An antibody Fv against a Holliday junction resolvase

The target is a Holliday junction resolvase, with the sequence: MRTVRFTVPGPPKGKARARTVRTRGGQTFSYTPEGTVLYENLIKISFSQTGERPFRAEEYLRVTIMAYYPVPKSTSKKKATEMVAGYIRPAKKPDIDNVIKSILDALNGVAYHDDTQVIAVTAEKRYGAEARVEVEISEI

The starting binder is an antibody Fv: VH: QVQLVQSGAEVKKPGASVKVSCKASGYNFTYHPIHWVRQAPGQGLEWMGYIYAFLGKIKYNEKFKGKATMTSDTSASTAYMELSSLRSDDTAVYYCARDEGLDNDFEYWGQGTTVTVSS VL: DIVMTQSPSTLSASVGDRVTITCKASQSVGDDLAWYQQKPGKAPKLLISDADDLESGVPSRFSGSGSGTEFTLTISSLQPDDFATYFCQQLAMPPLTFGQGTKLEIK

Co-folded model of the target and the binder:
Amino acid sequence: MRTVRFTVPGPPKGKARARTVRTRGGQTFSYTPEGTVLYENLIKISFSQTGERPFRAEEYLRVTIMAYYPVPKSTSKKKATEMVAGYIRPAKKPDIDNVIKSILDALNGVAYHDDTQVIAVTAEKRYGAEARVEVEISEI
Amino acid sequence: QVQLVQSGAEVKKPGASVKVSCKASGYNFTYHPIHWVRQAPGQGLEWMGYIYAFLGKIKYNEKFKGKATMTSDTSASTAYMELSSLRSDDTAVYYCARDEGLDNDFEYWGQGTTVTVSS
Amino acid sequence: DIVMTQSPSTLSASVGDRVTITCKASQSVGDDLAWYQQKPGKAPKLLISDADDLESGVPSRFSGSGSGTEFTLTISSLQPDDFATYFCQQLAMPPLTFGQGTKLEIK
């Protein structure tokens, strides 16, 4: 069974909705916030750097996501150790469903044809010494 | 610990060029965009652009296109900004700042580099 | 460009006062707004991220609120160390513009 693993560097990020902008002429446009654009590109590049071919359109896929949230900078050494060890978990934004959405949507047409192929998702929030998101994609 | 250390103050004549450096330490340089911000004497802060080495992406504030050129040397963990055809209104403090996570704002700043342009 | 307008430009207050500084965006920036404190000769210091998230190590007397186009920085009880210039910045859409600043002075 084929499995591809990669790491998205940086703090986990949810997908922001497009925002409406009104011009001086009264017209409206939508834009995607810069942070969302950059994070989507980061996910795509992180997969592409594996050198792995995209999964085939007929394959059923399982995705496993481990989101490592940054430990706050003023945290005591004792508490930071407990956080990284998993005794304290991040009960903070972004919500895990938003992280799942950002990962799966960015990989459309990159890691796989369409995220409708993703049959199972497992995702977890942890603190990490280095903020990142670890992603695993497997055929079932 | 994350640290950004900038090159020293510069005094230049109009028409010259200057290249300001920003050396990063305590993290993987490519994983965070480096932004440049200027502050003219007695004035507010003005965003100039960013360079994101991991993506190979540079974004300029349109106001500074043709004036500023941003580059980086990943092996030296250093970002650079070159200002060309200097005029007296380019006199300012120039800061580099690290983007904390692609919209987590600028927590780490360099100490600033004063560029003075005078005849 | 999204114009960020701060008010007031200058604010005089006494130690112990509650102070409110506002920042208005010409277009929606969602929650992509930061507040910075700057003292003379120093780089700006991040206080608030994402409109209302207090940065680690920043005193709890600082708070942020707002979303979309209107944002507020509040200092609940001024301390001597709080006399500085304050800037907002939008981080939604390049250019990532700052407000013009609010100078907080001792009365």
């Amino acid at each position: 069974m084929r499995t591809v693993r990669f790491t998205v560097p940086g703090p986990p990020k949810g997908k922001a909705r497009a925002r409406t902008v009104r011009t001086r002429g009264g017209q409206t446009f939508s834009y995607t916030p810069e942070g969302t654009v950059l994070y989507e590109n980061l996910i795509k590049i992180s997969f592409s750097q594996t050198g792995e071919r995209p999964f085939r359109a007929e394959e059923y896929l399982r995705v496993t996501i481990m989101a490592y949230y940054p430990v706050p900078k003023s945290t005591s050494k004792k508490k930071a150790t407990e956080m990284v060890a998993g005794y304290i978990r991040p009960a903070k934004k972004p919500d895990i469903d938003n992280v799942i959405k950002s990962i799966l949507d960015a990989l459309n047409g990159v890691a796989y044809h369409d995220d409708t192929q993703v049959i199972a998702v497992t995702a977890e929030k942890r603190y990490g010494a280095e903020a990142r998101v670890e992603v695993e994609i497997s055929e079932i | 610990q994350v640290q950004l250390v900038q090159s020293g103050a510069e005094v230049k004549k109009p028409g010259a060029s200057v290249k300001v450096s920003c050396k990063a330490s305590g993290y993987n340089f490519t994983y965070h965009p480096i932004h440049w911000v200027r502050q003219a004497p007695g004035q507010g802060l003005e965003w100039m652009g960013y360079i994101y080495a991991f993506l190979g992406k540079i974004k300029y504030n349109e106001k500074f296109k043709g004036k500023a050129t941003m580059t980086s040397d990943t092996s030296a963990s250093t970002a650079y900004m070159e200002l060309s055809s200097l005029r007296s209104d380019d006199t300012a403090v120039y800061y580099c700042a690290r983007d904390e996570g692609l919209d987590n704002d600028f927590e780490y700043w360099g100490q600033g580099t004063t560029v003075t342009v005078s005849s | 460009d999204i114009v960020m307008t701060q008010s007031p430009s200058t604010l005089s207050a006494s130690v112990g006062d509650r102070v409110t500084i506002t920042c208005k965006a010409s277009q929606s920036v969602g929650d992509d707004l930061a507040w910075y404190q700057q003292k003379p000769g120093k780089a700006p210091k991040l206080l608030i991220s994402d409109a209302d998230d207090l940065e680690s190590g920043v005193p709890s007397r600082f708070s942020g609120s707002g979303s979309g186009t209107e944002f507020t920085l509040t200092i609940s009880s001024l301390q001597p160390d709080d006399f500085a210039t304050y800037f907002c910045q939008q981080l939604a859409m390049p250019p990532l513009t700052f407000g013009q600043g609010t100078k907080l002075e001792i009365k």

The binder's heavy and light chains are marked HC and LC, and numbering is sequential along each chain shown. All structures and effects described here are computed predictions, plausible but untested by experiment.

The site centres on a target helix that presents Glu34 and a largely hydrophobic face of Leu38, Tyr39, Leu42 and Ile45, with Pro9 alongside. Around it lie the target's basic Lys13, Arg19 and Lys73. Each mutant is made from, and compared with, the best design so far, called the working design.

The first mutant is HC L102F, in CDR-H3, where the leucine rests against target Leu38 and Tyr39. Predicted binding strength seems about level with the working design, and the swap is not kept. The phenylalanine also reaches target Lys13, Gly35 and Leu42, so the cost of fitting the ring may offset its wider contact.

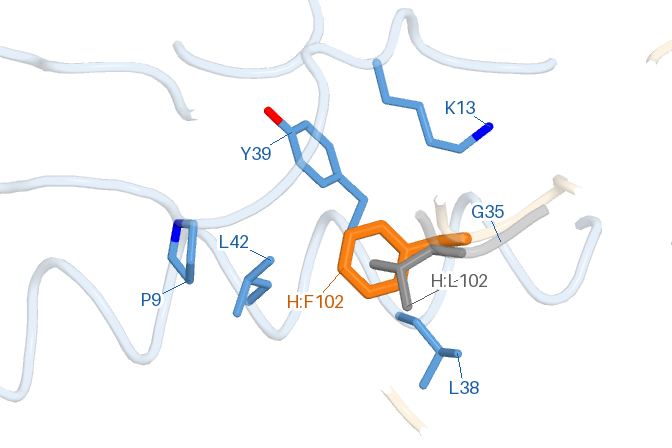
HC L102F near target Lys13, Leu38, Tyr39 and Leu42, with the old side chain gray, the new one orange and target residues blue. Dashes in these pictures mark polar contacts in a single prediction; the text follows the consensus of the predictions, so the two can differ.

HC Y52L + F54L replaces two CDR-H2 rings. HC Tyr52 grazes target Leu42, and HC Phe54 lies against target Pro9, Leu42 and Gln49. This binder is predicted to engage the target far less tightly than the working design does. No reliable bound arrangement emerges. Leucines may cover this patch less well than flat rings, but neither swap can be blamed alone.

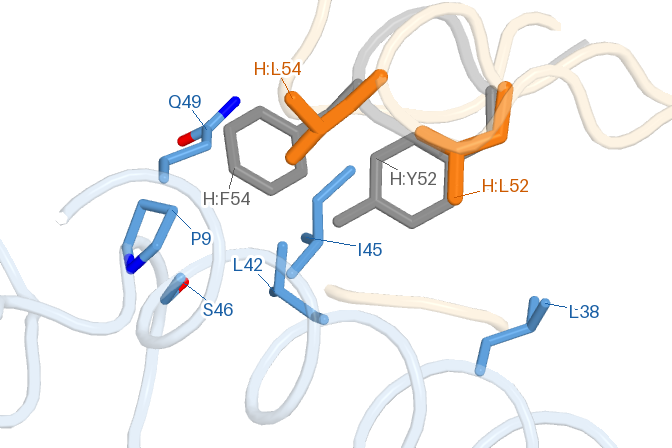
HC Y52L + F54L near target Pro9, Leu42 and Gln49.

HC L102I + Y108F alters two CDR-H3 residues, the leucine on target Leu38 and Tyr39 and a tyrosine lying against target Lys73. In comparison to the working design, the mutant shows a computed loss of affinity. HC Ile102 keeps the helix contacts and adds target Gly35 and Leu42, while HC Phe108 still meets Lys73. These contacts do not explain the loss.

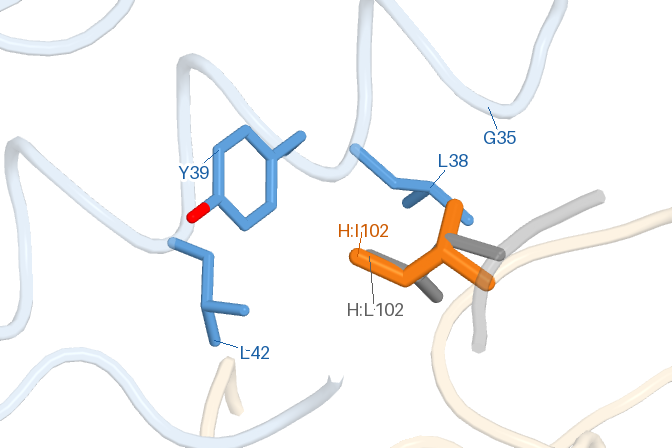
HC L102I near target Gly35, Leu38, Tyr39 and Leu42.

HC L102F + LC L91Y changes the same helix-facing leucine along with a CDR-L3 leucine that has no lasting target contact. With the working design as the baseline, the pair lowers predicted affinity. The binder's placement is uncertain. Since HC L102F alone is neutral here, the tyrosine is the likely burden, by itself or together with the phenylalanine.

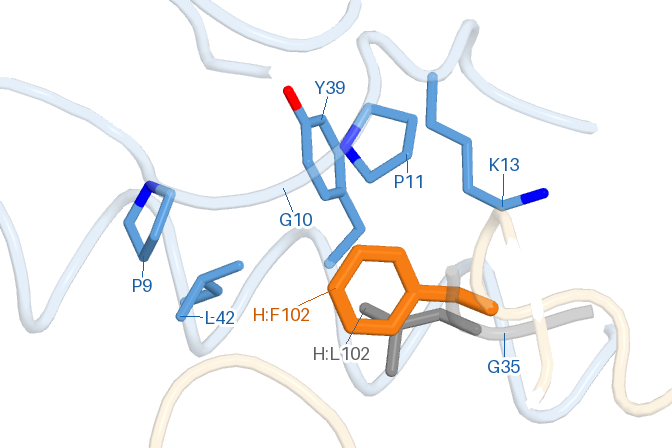
HC L102F near target Pro9, Lys13, Tyr39 and Leu42.

HC Y50V + LC P94R changes two neighbours of target Glu34. The CDR-H2 tyrosine hydrogen-bonds to it and touches target Leu38, and the CDR-L3 proline rests against the glutamate. The mutant is predicted to lose much affinity, and it cannot be placed with confidence. Loss of the hydrogen bond or crowding by arginine could be responsible.

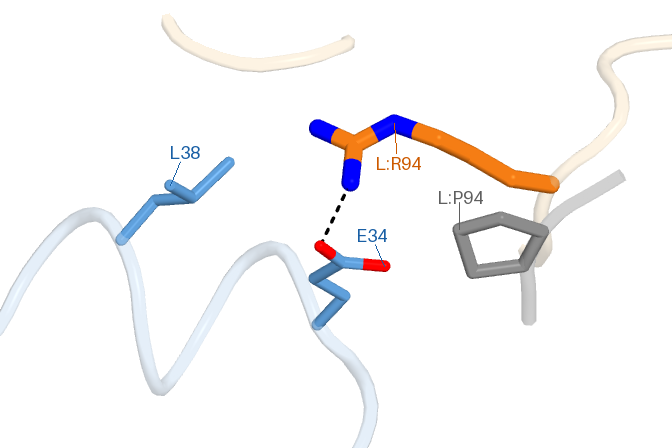
LC P94R near target Glu34 and Leu38.

HC E107D shortens a CDR-H3 glutamate that lies along target Lys73 and forms a salt bridge with it. Modelled binding strength seems far lower than for the working design. No dependable structure results, so it is only an inference that aspartate, one methylene shorter, cannot sustain the bridge in this setting.

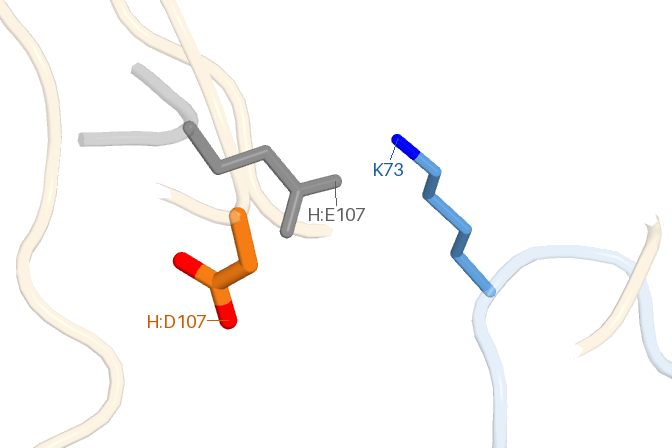
HC E107D near target Lys73.

HC Y50K puts a positive charge in place of the tyrosine on target Glu34 and Leu38. The binder is expected to engage the target less tightly than the working design does. The lysine forms a salt bridge with Glu34 but leaves Leu38. HC Lys57 also leaves Leu38 and HC Leu55 leaves target Asn41, although contacts appear at target Gly35 and Glu130. An ion pair apparently cannot replace a rigid ring bearing a hydroxyl here.

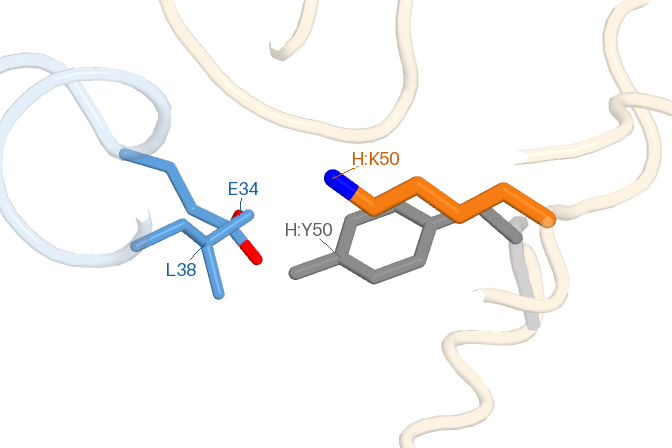
HC Y50K near target Glu34 and Leu38.

HC N28T replaces a CDR-H1 asparagine that has no stable hold on the target. Against the working design, the swap raises predicted affinity and is carried forward. The threonine makes backbone and side-chain hydrogen bonds with Glu130, in a target loop, and HC Tyr31 now rests on that glutamate too. The short, branched side chain probably holds its hydroxyl where the carboxylate can use it.

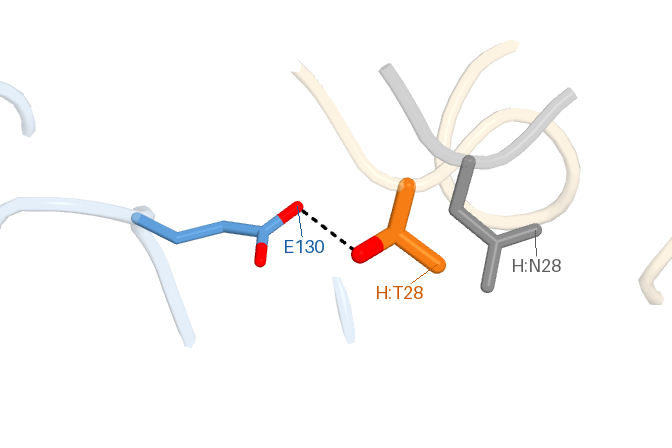
HC N28T near target Glu130.

HC T28K + LC D31W exchanges that threonine on target Glu130 and a CDR-L1 aspartate that brushes target Arg19. The mutant loses a great deal of predicted affinity. The lysine touches Glu130 without hydrogen bonds or a salt bridge, and the tryptophan finds no steady partner. The lost bonds are a plausible cause, though removing an acid near Arg19 may contribute.

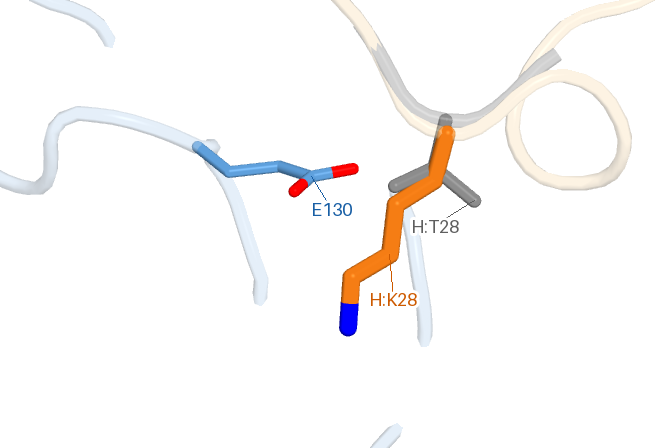
HC T28K near target Glu130.

HC N104F replaces a CDR-H3 asparagine with no persistent target contact. Compared with the working design, the mutant shows a predicted gain in affinity, and the swap is kept. The ring settles on target Glu34, Gly35 and Leu38, and HC Lys59 comes against Glu34. Glycine leaves room on a helix surface, and covering it probably outweighs the contacts that other binder residues lose at target Val21, Tyr31 and Leu42.

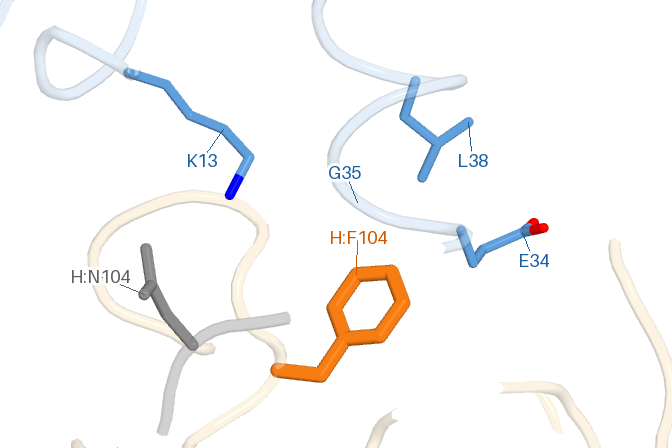
HC N104F near target Lys13, Glu34, Gly35 and Leu38.

In HC E107D + LC M93E, the outgoing glutamate now lies against target Lys73 and makes a backbone hydrogen bond with it, while the CDR-L3 methionine rests on target Tyr31. Predicted binding strength seems higher than for the working design, and both swaps are kept. HC Asp107 retains only the backbone bond, and LC Glu93 just skims target Tyr31. Elsewhere, HC Tyr52 regains target Leu42 and LC Ser56 meets target Pro72. With the earlier salt bridge already absent, shortening may cost little, but the gain cannot be assigned to either swap.

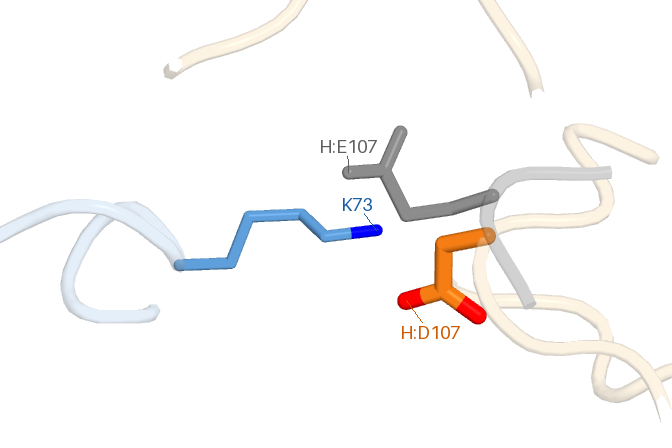
HC E107D near target Lys73.

HC L102F is made again in this background, where the leucine touches target Gly35, Leu38 and Tyr39. The binder is modelled as engaging the target far less tightly than the working design does. The ring reaches target Lys13 and Leu42 but abandons Leu38, and HC Lys59 loses its packing and salt bridge with target Glu34. With HC Phe104 nearby, there may no longer be room for a ring that the starting design tolerates.

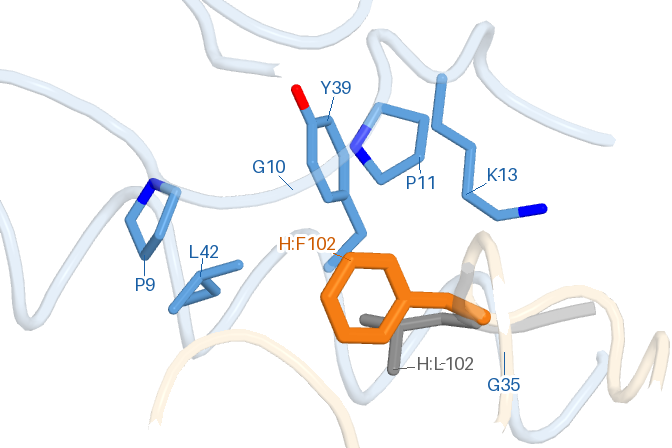
HC L102F near target Lys13, Gly35, Tyr39 and Leu42.

HC D105Y alters a CDR-H3 aspartate that makes no regular contact with the target. Relative to the working design, the mutant shows essentially no change in computed affinity and is set aside. The tyrosine also stays clear of the target, which probably explains the indifference.

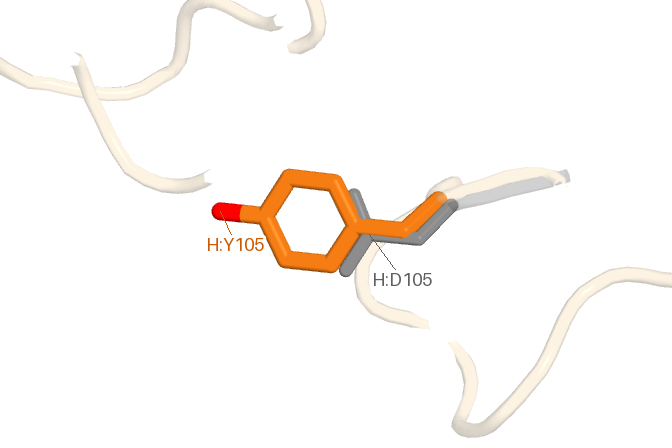
HC D105Y, with no target residue close enough to be drawn.

HC Y31K replaces the CDR-H1 tyrosine that lies against target Pro9 and Glu130. With the working design as the baseline, the swap sharply lowers predicted affinity. The lysine still touches Pro9 and forms a salt bridge with Glu130, but HC Thr28 loses its backbone bond to that glutamate. HC Lys59 also stops packing against target Glu34, and LC Ser56 loses its bond to the backbone of target Ser74. The ring may help seat the whole binder in a way that a flexible charged chain does not.

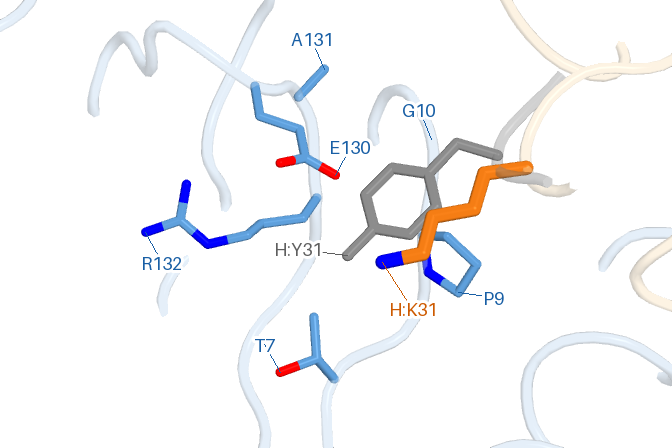
HC Y31K near target Pro9, Glu130 and Arg132.

LC A92Y enlarges a CDR-L3 alanine that now only brushes target Arg19. The mutant roughly keeps its predicted affinity and is not adopted. The tyrosine lies against Arg19 and makes a backbone hydrogen bond with it, so the contacts leave the lack of gain unexplained.

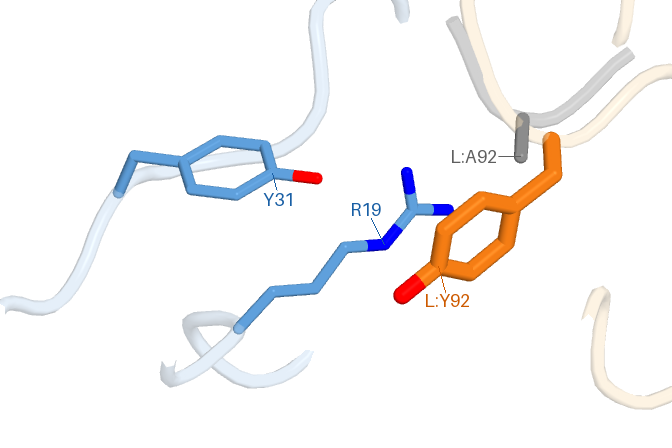
LC A92Y near target Arg19 and Tyr31.

LC E93G removes the CDR-L3 side chain that skims target Tyr31. Computed binding strength seems about level with the working design, and the glutamate stays. The glycine has no lasting contact, while HC Glu100 gains target Pro11 and HC Leu102 loses target Gly35. The acidic side chain at LC 93 therefore seems to contribute little of its own.

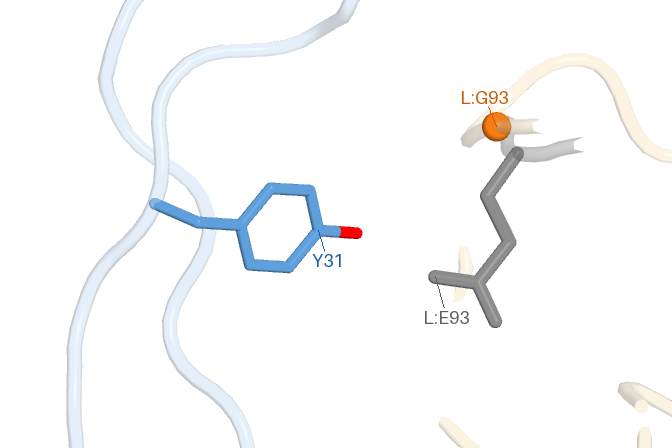
LC E93G near target Tyr31.

HC Y50V, this time alone, replaces the tyrosine that hydrogen-bonds to target Glu34. The binder is predicted to engage the target far less tightly than the working design does. The valine makes no sustained contact, and the salt bridge from HC Lys59 to Glu34 also disappears. HC Tyr52 shifts from target Leu42 to Leu38. A short apolar side chain probably leaves the glutamate short of partners, which could also account for the earlier loss with HC Y50V + LC P94R.

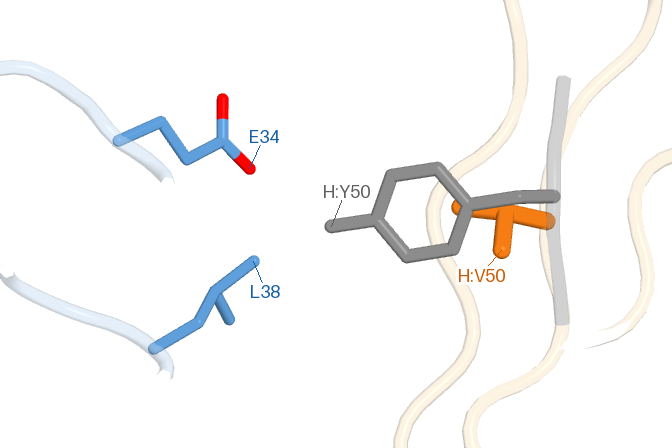
HC Y50V near target Glu34 and Leu38.

The best design overall carries HC N28T + N104F + E107D and LC M93E. It is predicted to bind far more tightly than the starting design, and its interface is modelled with confidence.

Its sequence is: VH: QVQLVQSGAEVKKPGASVKVSCKASGYTFTYHPIHWVRQAPGQGLEWMGYIYAFLGKIKYNEKFKGKATMTSDTSASTAYMELSSLRSDDTAVYYCARDEGLDFDFDYWGQGTTVTVSS VL: DIVMTQSPSTLSASVGDRVTITCKASQSVGDDLAWYQQKPGKAPKLLISDADDLESGVPSRFSGSGSGTEFTLTISSLQPDDFATYFCQQLAEPPLTFGQGTKLEIK

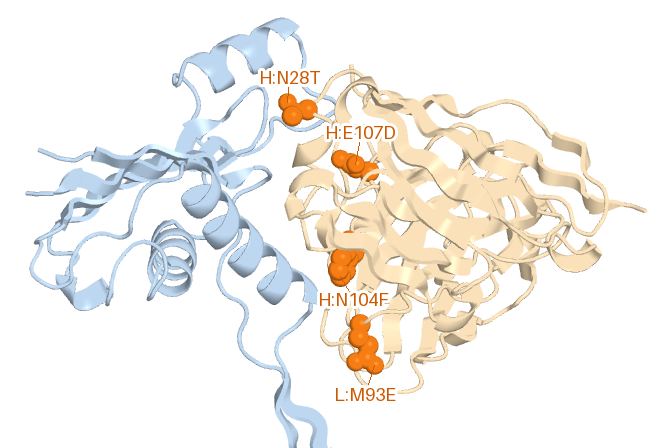
The whole final complex, with the target pale blue, the binder pale orange and the side chains that differ from the start as orange spheres.

The predictions favor a binder that covers the target helix with well-fitted hydrophobic side chains. HC Leu102 and Phe104 share the stretch from target Glu34 to Tyr39, while the rings of HC Tyr52 and Phe54, together with HC Leu55, gather around target Leu42. The target's acids favor hydroxyl partners, HC Tyr50 for Glu34 and HC Thr28 for Glu130, supported respectively by HC Lys59 and the ring of HC Tyr31. Around this core, HC Asp103 and LC Asp32 pair with target Lys13 and Arg19, and LC Ser56 bonds to target Ser74, though no mutant tests these. HC Asp107 and Tyr108 hold target Lys73.

The predictions disfavor trading the tyrosines at HC 31 or 50 for lysine, even when a salt bridge results. They also disfavor valine at HC 50, leucines at both HC 52 and 54, and phenylalanine at HC 102 once HC Phe104 is present. In the best design, HC 105, LC 92 and LC 93 tolerate the swaps tried without benefiting. At HC 102 and 107, the same side chain fares very differently in different backgrounds, so each is best judged together with the rest of the interface.